Mutations in a nanobody designed against a ParE-like toxin

The target was a ParE-like toxin of a type II ParDE toxin-antitoxin system from Bacteroidota.

Target sequence: MIVFDFELNYFEEVERDIDEAKLWYYEQSPDTDLEERFAKAIKEIILKIQKNPFIYSPIFKNIRIAHPKIFPYGVHFYIEEDIKQITIVAILHNKQDRTKLKKRL

Starting nanobody, numbered sequentially rather than by an antibody scheme: QLQLVETGGGLVKPGGSLRLSCVVSGFTSRKPRLAWVRQAPGKELEWVSDIDRLISNPYYADSVKGRFTISTDNAKNTLYLQMSSLKPEDTAVYYCARGQGPNVERYRYWGQGTQVTVSS

Here is the predicted structure of the unmutated complex.
């Protein structure tokens, strides 16, 4: 049985971030598994964050970024150690500036 | 406030099946993990299963693994527990709750519960 010390939580907007990226990859290569590979990569990096969140140093205020393999996206999150919670705030393409992130915070 | 309302409990014979539903409502800007937790008569709360609403990734207690399936329908804001091969020891009040893993004393938000009775 896997027991995580930290509980995952998500900003509501993160579902849209994932859906928009998945749609884009589907539209680029509808006859391939690129969309599914992206979704799998996002799942894998989120689980890595949950298992060992402190290996990702803060880059702006308390926000940390983790990058999935291959795909040019960053998973943005913060940690609330006192309540054992990790909150994912955005999943953004590396070329998007932080204006979108700042509007959420 | 996050509100959780369970339905689908009832009386079923051993070997039978039941599907529990939990409708999630109330204002929330967050999507935390949701869990099913049960309490048999005279016993302590027992974590049954939990799932992430965005990446899925379900976990199950050993006692229900292979017999129960947790799932979500995000369009309906509903969490499900499909129970199969039910046994008398599955008799309990089943709660939907916010949380993950067996340390249920850390859980903050709970539904009212729904009764499942497995008996001949």
């Amino acid at each position: 049985m896997i027991v995580f010390d930290f509980e995952l939580n998500y900003f509501e907007e993160v579902e849209r971030d994932i859906d928009e990226a998945k749609l884009w990859y589907y539209e680029q290569s509808p006859d391939t598994d690129l969309e599914e590979r992206f979704a799998k990569a996002i799942k894998e990096i989120i689980l890595k964050i949950q298992k060992n969140p402190f290996i990702y140093s803060p880059i702006f205020k308390n926000i940390r970024i983790a990058h999935p393999k291959i795909f040019p996206y960053g998973v943005h999150f913060y940690i609330e150690e006192d309540i054992k919670q990790i909150t994912i705030v955005a999943i953004l393409h590396n070329k998007q500036d932080r204006t979108k992130l700042k509007k959420r915070l | 406030q996050l509100q959780l309302v369970e339905t689908g409990g009832g009386l079923v014979k051993p070997g039978g099946s039941l599907r529990l539903s939990c409708v999630v409502s109330g204002f929330t800007s967050r999507k935390p993990r949701l869990a099913w937790v049960r309490q048999a008569p005279g016993k302590e709360l027992e974590w049954v299963s939990d799932i992430d609403r965005l990446i899925s990734n379900p976990y199950y207690a050993d006692s229900v693994k292979g017999r129960f399936t947790i799932s979500t329908d995000n369009a309906k804001n509903t969490l499900y527990l499909q129970m199969s091969s039910l046994k008398p020891e599955d008799t309990a009040v089943y709660y939907c709750a916010r949380g993950q893993g067996p340390n249920v004393e850390r859980y903050r938000y709970w539904g009212q519960g729904t009764q499942v009775t497995v008996s001949s």

Every structure and binding effect described here was predicted by computation, not measured.

The first round tried Leu54Phe/Gln100Asn, and this variant was predicted to engage the target less strongly than the starting nanobody did. Leu54 in CDR2 had rested against target Tyr10 and Glu15, while Gln100 in CDR3 had hydrogen-bonded to target Gln50 and the backbone of target Phe6. The variant could not be placed reliably. A rigid phenyl ring may have crowded the first site, or the shorter asparagine may have fallen short at the second.

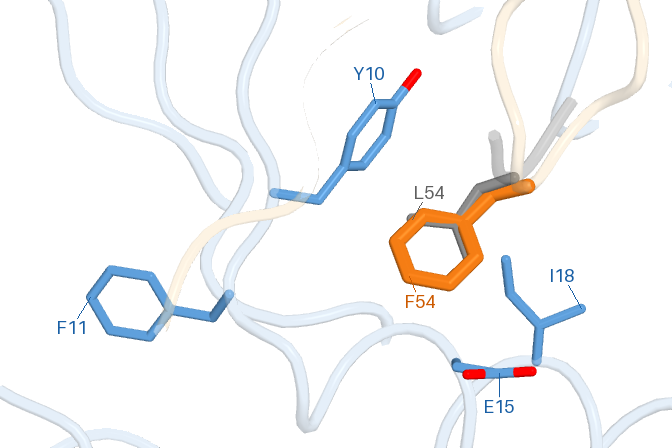
Leu54Phe, with the old side chain in gray, the new one in orange, and target Tyr10, Phe11, Glu15 and Ile18 in blue. In every panel, a dashed line is a polar contact in that particular model; the description keeps to bonds found in a majority of the models.

With Pro32Leu/Asp52Thr in round two, modelled binding appeared diminished. Pro32 in CDR1 had only grazed the target strand from Glu7 to Asn9, but Asp52 in CDR2 had both leaned on target Tyr10 and hydrogen-bonded to it. No convincing complex emerged. Threonine lacks aspartate's carboxylate, a good hydrogen-bond acceptor, which offered one possible reason.

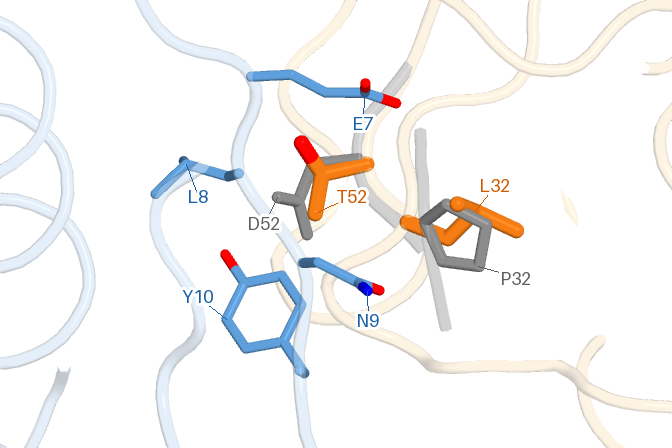
Pro32Leu/Asp52Thr superimposed on the earlier pose, beside target Glu7, Leu8, Asn9 and Tyr10.

For Asn57Asp/Val104Ile in round three, the computed interface bound about as well as before. The binder's Asp57 kept the asparagine's contacts with target Lys43 and Leu47 and added a salt bridge to that lysine, while binder Arg30 gained a main-chain hydrogen bond with target Tyr10. Position 104 in CDR3 made no lasting contact in either form. The salt bridge may have barely repaid the cost of stripping water from its charges. The starting design was kept.

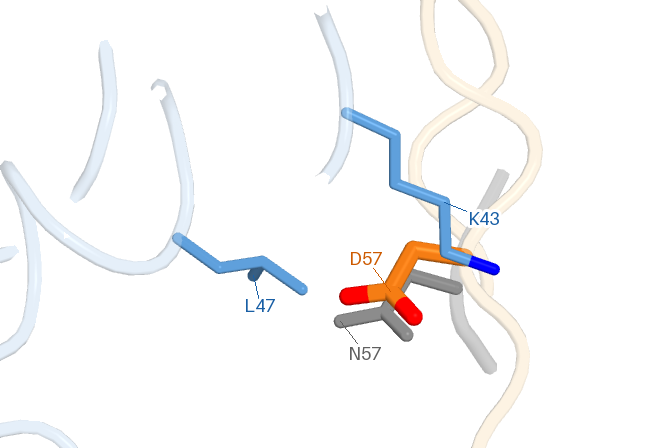
Asn57Asp beside target Lys43 and Leu47.

Round four introduced Asp52Tyr/Ile55Glu, and predicted binding was impaired. Ile55 in CDR2 had nestled against Lys43, Ile46 and Leu47 on a target helix. The variant's placement was uncertain, but a carboxylate would be expected to suit that largely aliphatic surface poorly. A bulky tyrosine could also have disrupted the hydrogen bond between binder Asp52 and target Tyr10.

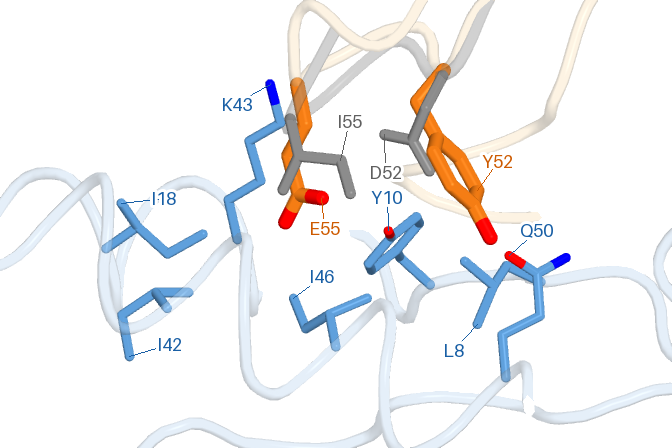
Asp52Tyr/Ile55Glu overlaid on the earlier pose, among target residues including Tyr10, Lys43 and Ile46.

The Ser29Val/Ile55Gln variant of round five was predicted to hold the target less strongly than the starting design. Ser29 in CDR1 had made a main-chain hydrogen bond with target Glu12, which valine could in principle also make. Putting a polar glutamine against target Ile46 and Leu47 seemed the likelier problem, though there was no dependable model to confirm it.

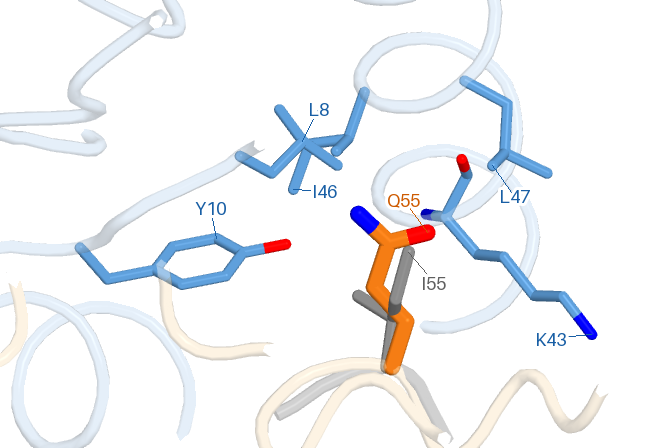
Ile55Gln superimposed on the earlier pose, near target Tyr10, Lys43, Ile46 and Leu47.

In the presence of Arg30Gly/Gln100Arg, in round six, computed binding appeared weaker. Arg30 in CDR1 had lain against target Asn9 and Phe11, and glycine left no side chain to do so. The long, charged arginine at binder position 100 may also have been unable to reproduce glutamine's hydrogen bonds to target Phe6 and Gln50. The variant found no well-defined binding mode.

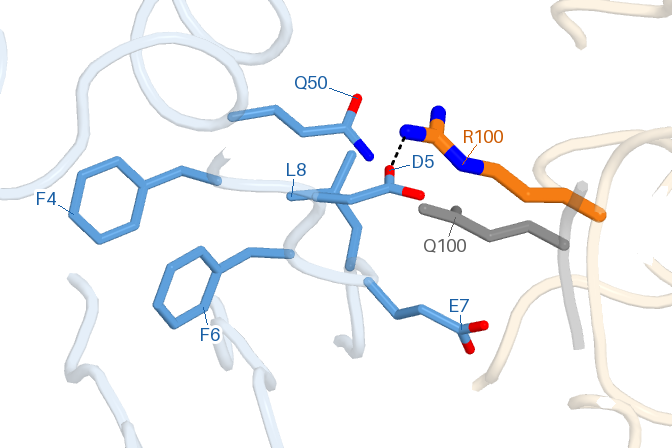
Gln100Arg with target Phe4 through Leu8 and Gln50.

Round seven brought Arg30Trp/Gly99Lys, and the interface was predicted to bind worse. Tryptophan replaced the flexible arginine beside target Asn9 and Phe11, and lysine replaced a CDR3 glycine that had just brushed target Glu7. Either the ring's bulk or the loss of glycine's backbone freedom could have interfered, but the model was too uncertain to say. The starting sequence remained the best design so far.

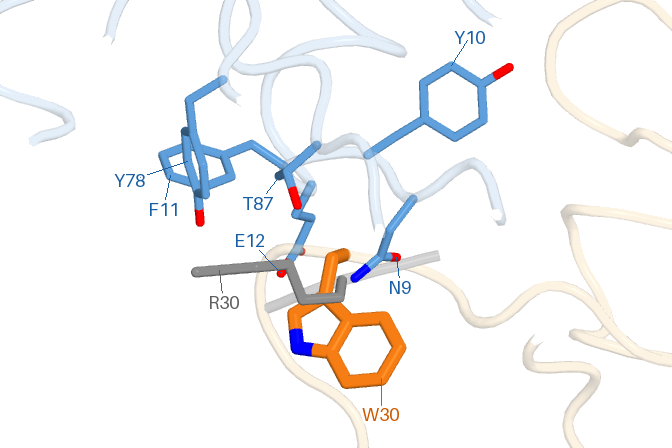
Arg30Trp overlaid on the earlier pose, near target Asn9 through Glu12, Tyr78 and Thr87.

Round eight tried Pro32Asn/Leu54Ile, and predicted binding was improved. Where the binder's proline had skimmed target Glu7, Leu8 and Asn9, Asn32 settled against target Tyr10. Binder Ile54 kept leucine's partners, target Tyr10 and Glu15. The gain may have come from the new contact with the tyrosine, or from a snugger fit of the beta-branched isoleucine. Both mutations were carried forward.

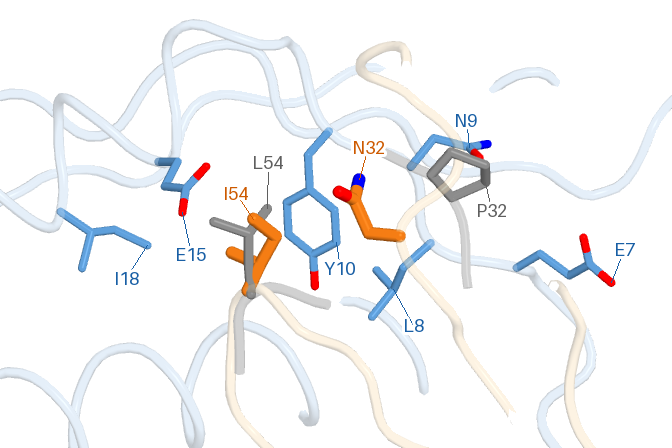
Pro32Asn/Leu54Ile with target Glu7 through Tyr10, Glu15 and Ile18.

The Asn32Glu/Asp52Thr variant of round nine was predicted to engage the target far less strongly than the best design so far. Both replaced residues had touched target Tyr10, with binder Asp52 also supplying a hydrogen bond, and no reliable pose survived their exchange. Disturbing both neighbors of that ring was a plausible cause. As in round two, Asp52Thr came with a change at position 32, so its own share stayed unknown.

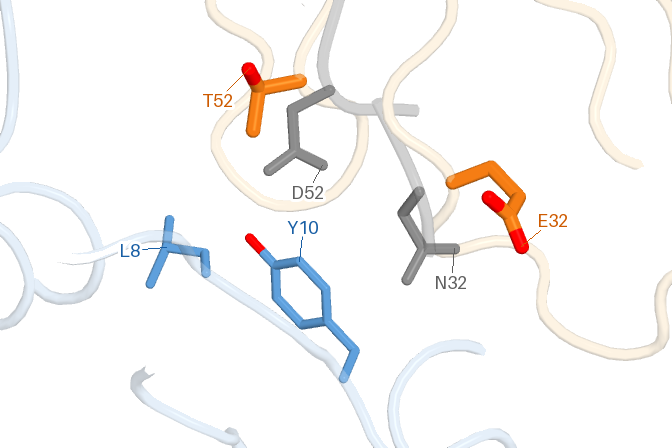
Asn32Glu/Asp52Thr superimposed on the earlier pose, beside target Leu8 and Tyr10.

With Ile55Gln/Tyr59Trp in round ten, modelled binding appeared greatly diminished. Tyr59 in CDR2 had made only glancing contact with target Phe4, whereas binder Ile55 had still sat against target Lys43, Ile46 and Leu47. The complex could not be modelled with confidence. This second setback with glutamine suggested that the helix preferred a nonpolar partner, although the larger tryptophan may have contributed.

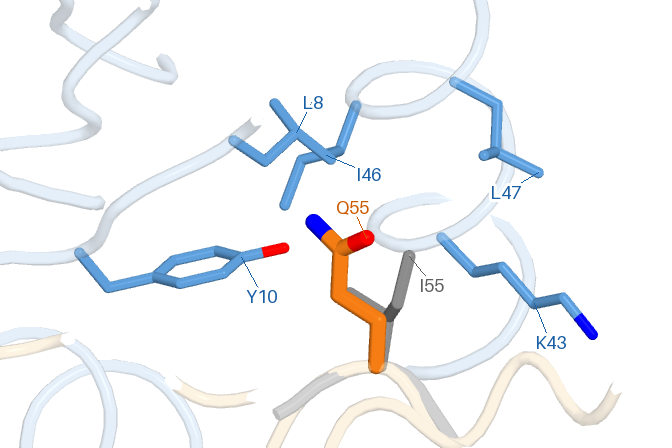
Ile55Gln overlaid on the earlier pose, with target Leu8, Tyr10, Lys43, Ile46 and Leu47.

For Ser29Lys/Arg53Ile in round eleven, the predicted interface bound much as before. Binder Lys29 scarcely reached target Glu12, against which the serine had rested, and Ile53 gave up the arginine's salt bridge to target Glu15. Binder Lys31, however, now paired with that glutamate. Binder Arg30 also gained a hydrogen bond to target Tyr78 and binder Gln100 closed in on target Glu7, while binder Pro102 left target Met1. These gains and losses may have cancelled, and neither mutation was kept.

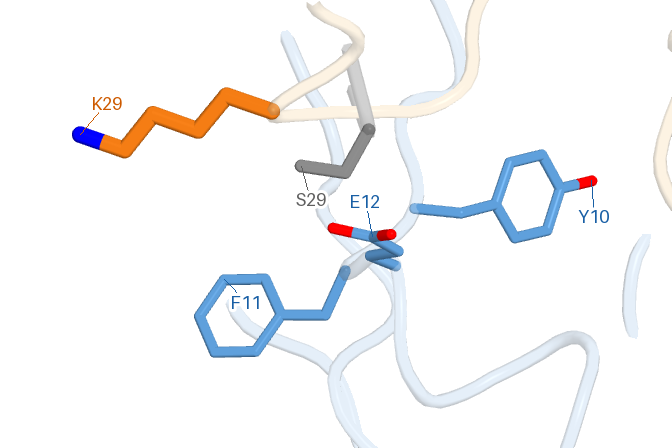
Ser29Lys beside target Tyr10, Phe11 and Glu12.

Round twelve introduced Pro58Ala/Gln100His, and computed binding was improved. By this stage the binder's Gln100 had only a marginal contact with target Glu7, and histidine turned it into a hydrogen bond, a natural pairing of imidazole with carboxylate. Position 58 in CDR2 had no persistent contact before or after. The new bond was the visible explanation, but removing the proline could also have relaxed the loop. This variant became the best design so far.

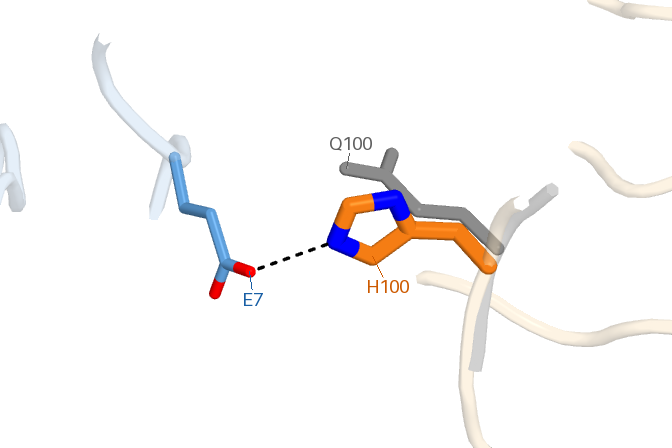
Gln100His beside target Glu7.

The Asp52Leu/Ile54Leu variant of round thirteen was predicted to bind far less strongly than the best design so far. Leucine at binder position 52 resembled aspartate in shape, but its side chain could not hydrogen-bond to target Tyr10. The other mutation restored the original leucine where isoleucine had met target Tyr10 and Glu15. No trustworthy pose was found, and the missing polar group seemed the likelier cause, since the starting design had docked with Leu54.

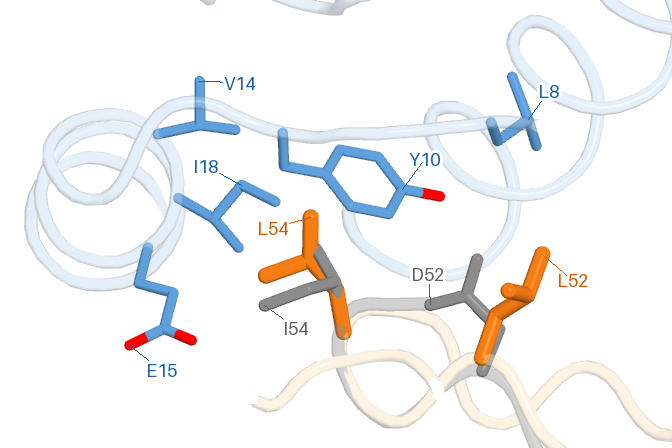
Asp52Leu/Ile54Leu with target Leu8, Tyr10, Val14, Glu15 and Ile18.

In the presence of Ile54Leu/Ala58Lys, in round fourteen, modelled binding appeared reduced. Binder Leu54 touched target Ile18 as well as Tyr10 and Glu15, while the new lysine found no stable partner. The nanobody shifted, so that its Arg30 took over the salt bridge to target Glu15 from Arg53, its Lys31 met target Glu12, and its Ile55 lost touch with target Leu47. Leucine's different branching may have nudged CDR2 out of place, though the lysine could not be excluded.

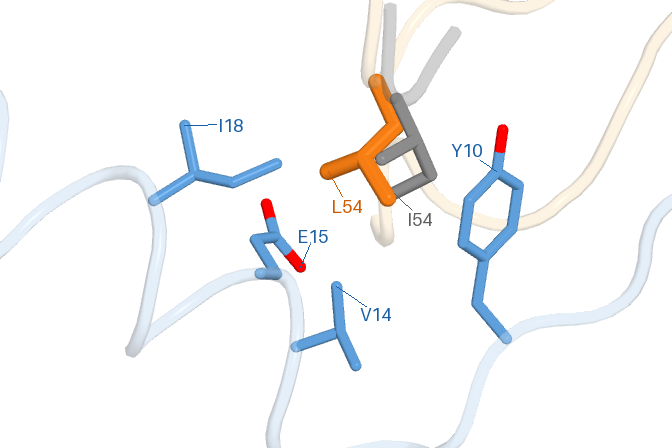
Ile54Leu with target Tyr10, Val14, Glu15 and Ile18.

For Ser29Ala/Asp52Tyr in round fifteen, the interface was computed to bind far worse. Alanine removed only a hydroxyl from the binder residue lying against target Glu12, whereas tyrosine put a large ring where a compact aspartate had bonded to target Tyr10. The variant had no clear docking position. Crowding at that site was a reasonable inference, consistent with round four.

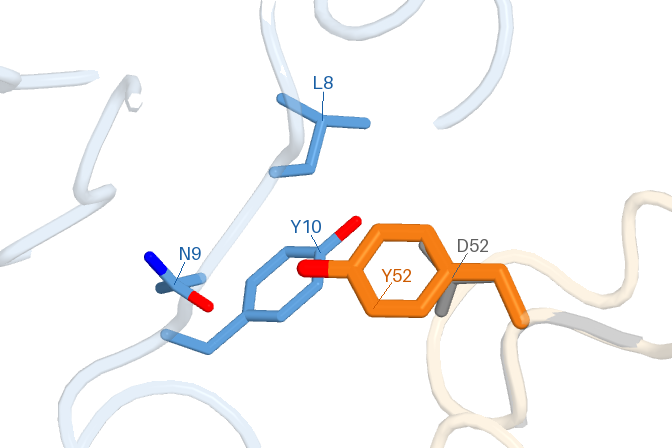
Asp52Tyr superimposed on the earlier pose, beside target Leu8, Asn9 and Tyr10.

Round sixteen tried Lys31Asn/Ile55Val, and predicted binding was severely impaired. Binder Lys31 had only lightly touched target Glu7, Asn9 and Gln85. Valine kept binder position 55 nonpolar but offered one carbon fewer to target Lys43, Ile46 and Leu47. With no credible pose to inspect, either looser packing on that helix or the loss of a positive charge near an acidic residue remained possible.

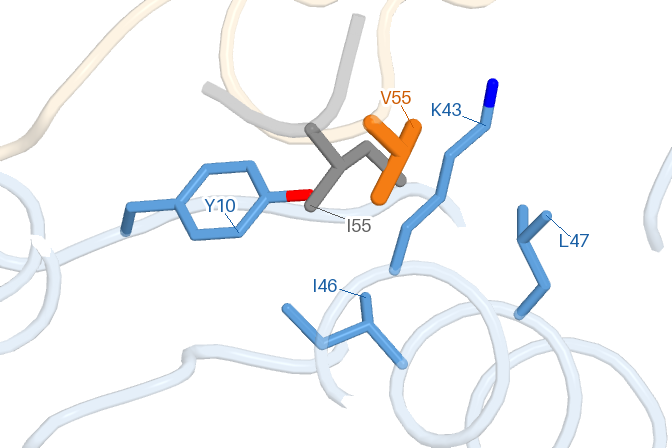
Ile55Val with target Tyr10, Lys43, Ile46 and Leu47.

The Val104Ile/Arg108Asp variant of round seventeen was predicted to engage the target more strongly than the best design so far, and it was kept. Neither CDR3 position held a steady contact with the target before or after, so the contacts did not explain the gain. Val104Ile had been part of a neutral pair in round three, which hinted at a role for the charge reversal, but that was in a different background.

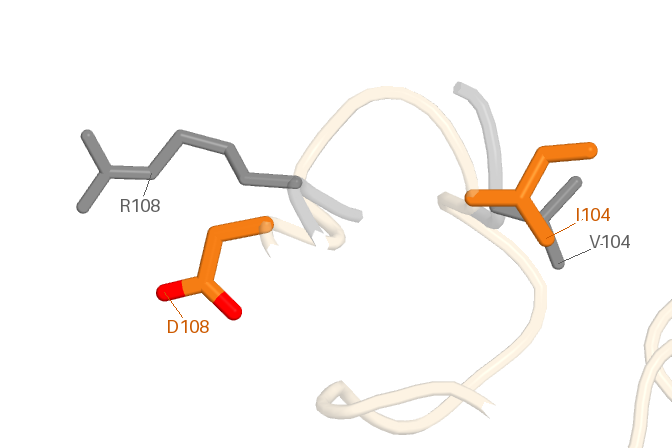
Val104Ile/Arg108Asp, with no target residue near enough to be drawn.

That variant was the best design overall, carrying Pro32Asn/Leu54Ile/Pro58Ala/Gln100His/Val104Ile/Arg108Asp. It was predicted to bind far better than the starting nanobody, and its interface was modelled with moderate confidence.

Final sequence: QLQLVETGGGLVKPGGSLRLSCVVSGFTSRKNRLAWVRQAPGKELEWVSDIDRIISNAYYADSVKGRFTISTDNAKNTLYLQMSSLKPEDTAVYYCARGHGPNIERYDYWGQGTQVTVSS

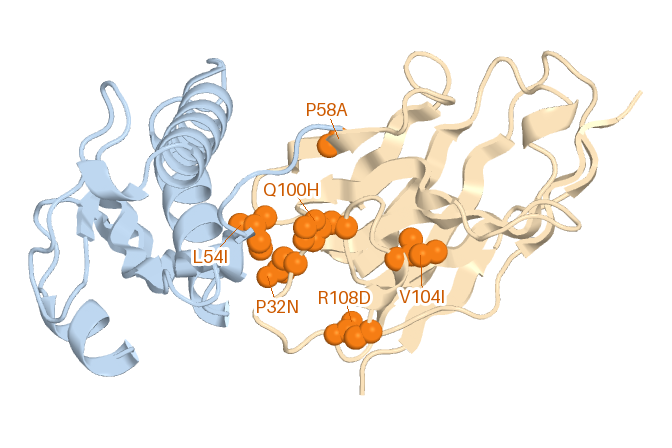
The whole final complex, with the target in pale blue, the binder in pale orange and the side chains that differ from the start as orange spheres.

Taken together, the predictions favored a binder whose CDR2 gripped both target Tyr10 and the helix bearing target Lys43, Ile46 and Leu47. The tyrosine was best served by a compact hydrogen-bonding aspartate at binder position 52 and an isoleucine at 54, with binder Arg53 supplying a positive charge for target Glu15 nearby. The helix was best served by a nonpolar isoleucine at binder position 55, supported by Ser56 and Asn57. Around this core, binder Arg30 lay along target Tyr10 and Phe11 and made a main-chain hydrogen bond to the tyrosine. Binder Tyr59 covered target Phe4, and binder Pro102 and framework Trp47 gave target Met1 a nonpolar surface.

The predictions also favored asparagine at binder position 32, alanine at 58, histidine at 100, isoleucine at 104 and aspartate at 108, although each arrived with a partner and none was among the final model's main contacts. They disfavored every variant with threonine, leucine or tyrosine at 52, or with glutamate, glutamine or even valine at 55, as well as those with glycine or tryptophan at 30, phenylalanine or a return to leucine at 54, and asparagine or arginine at 100. Those mutations also came in pairs, so the advice best supported by the predictions was the pattern that recurred most: keep the binder's Asp52 and Ile55, and vary the positions around them.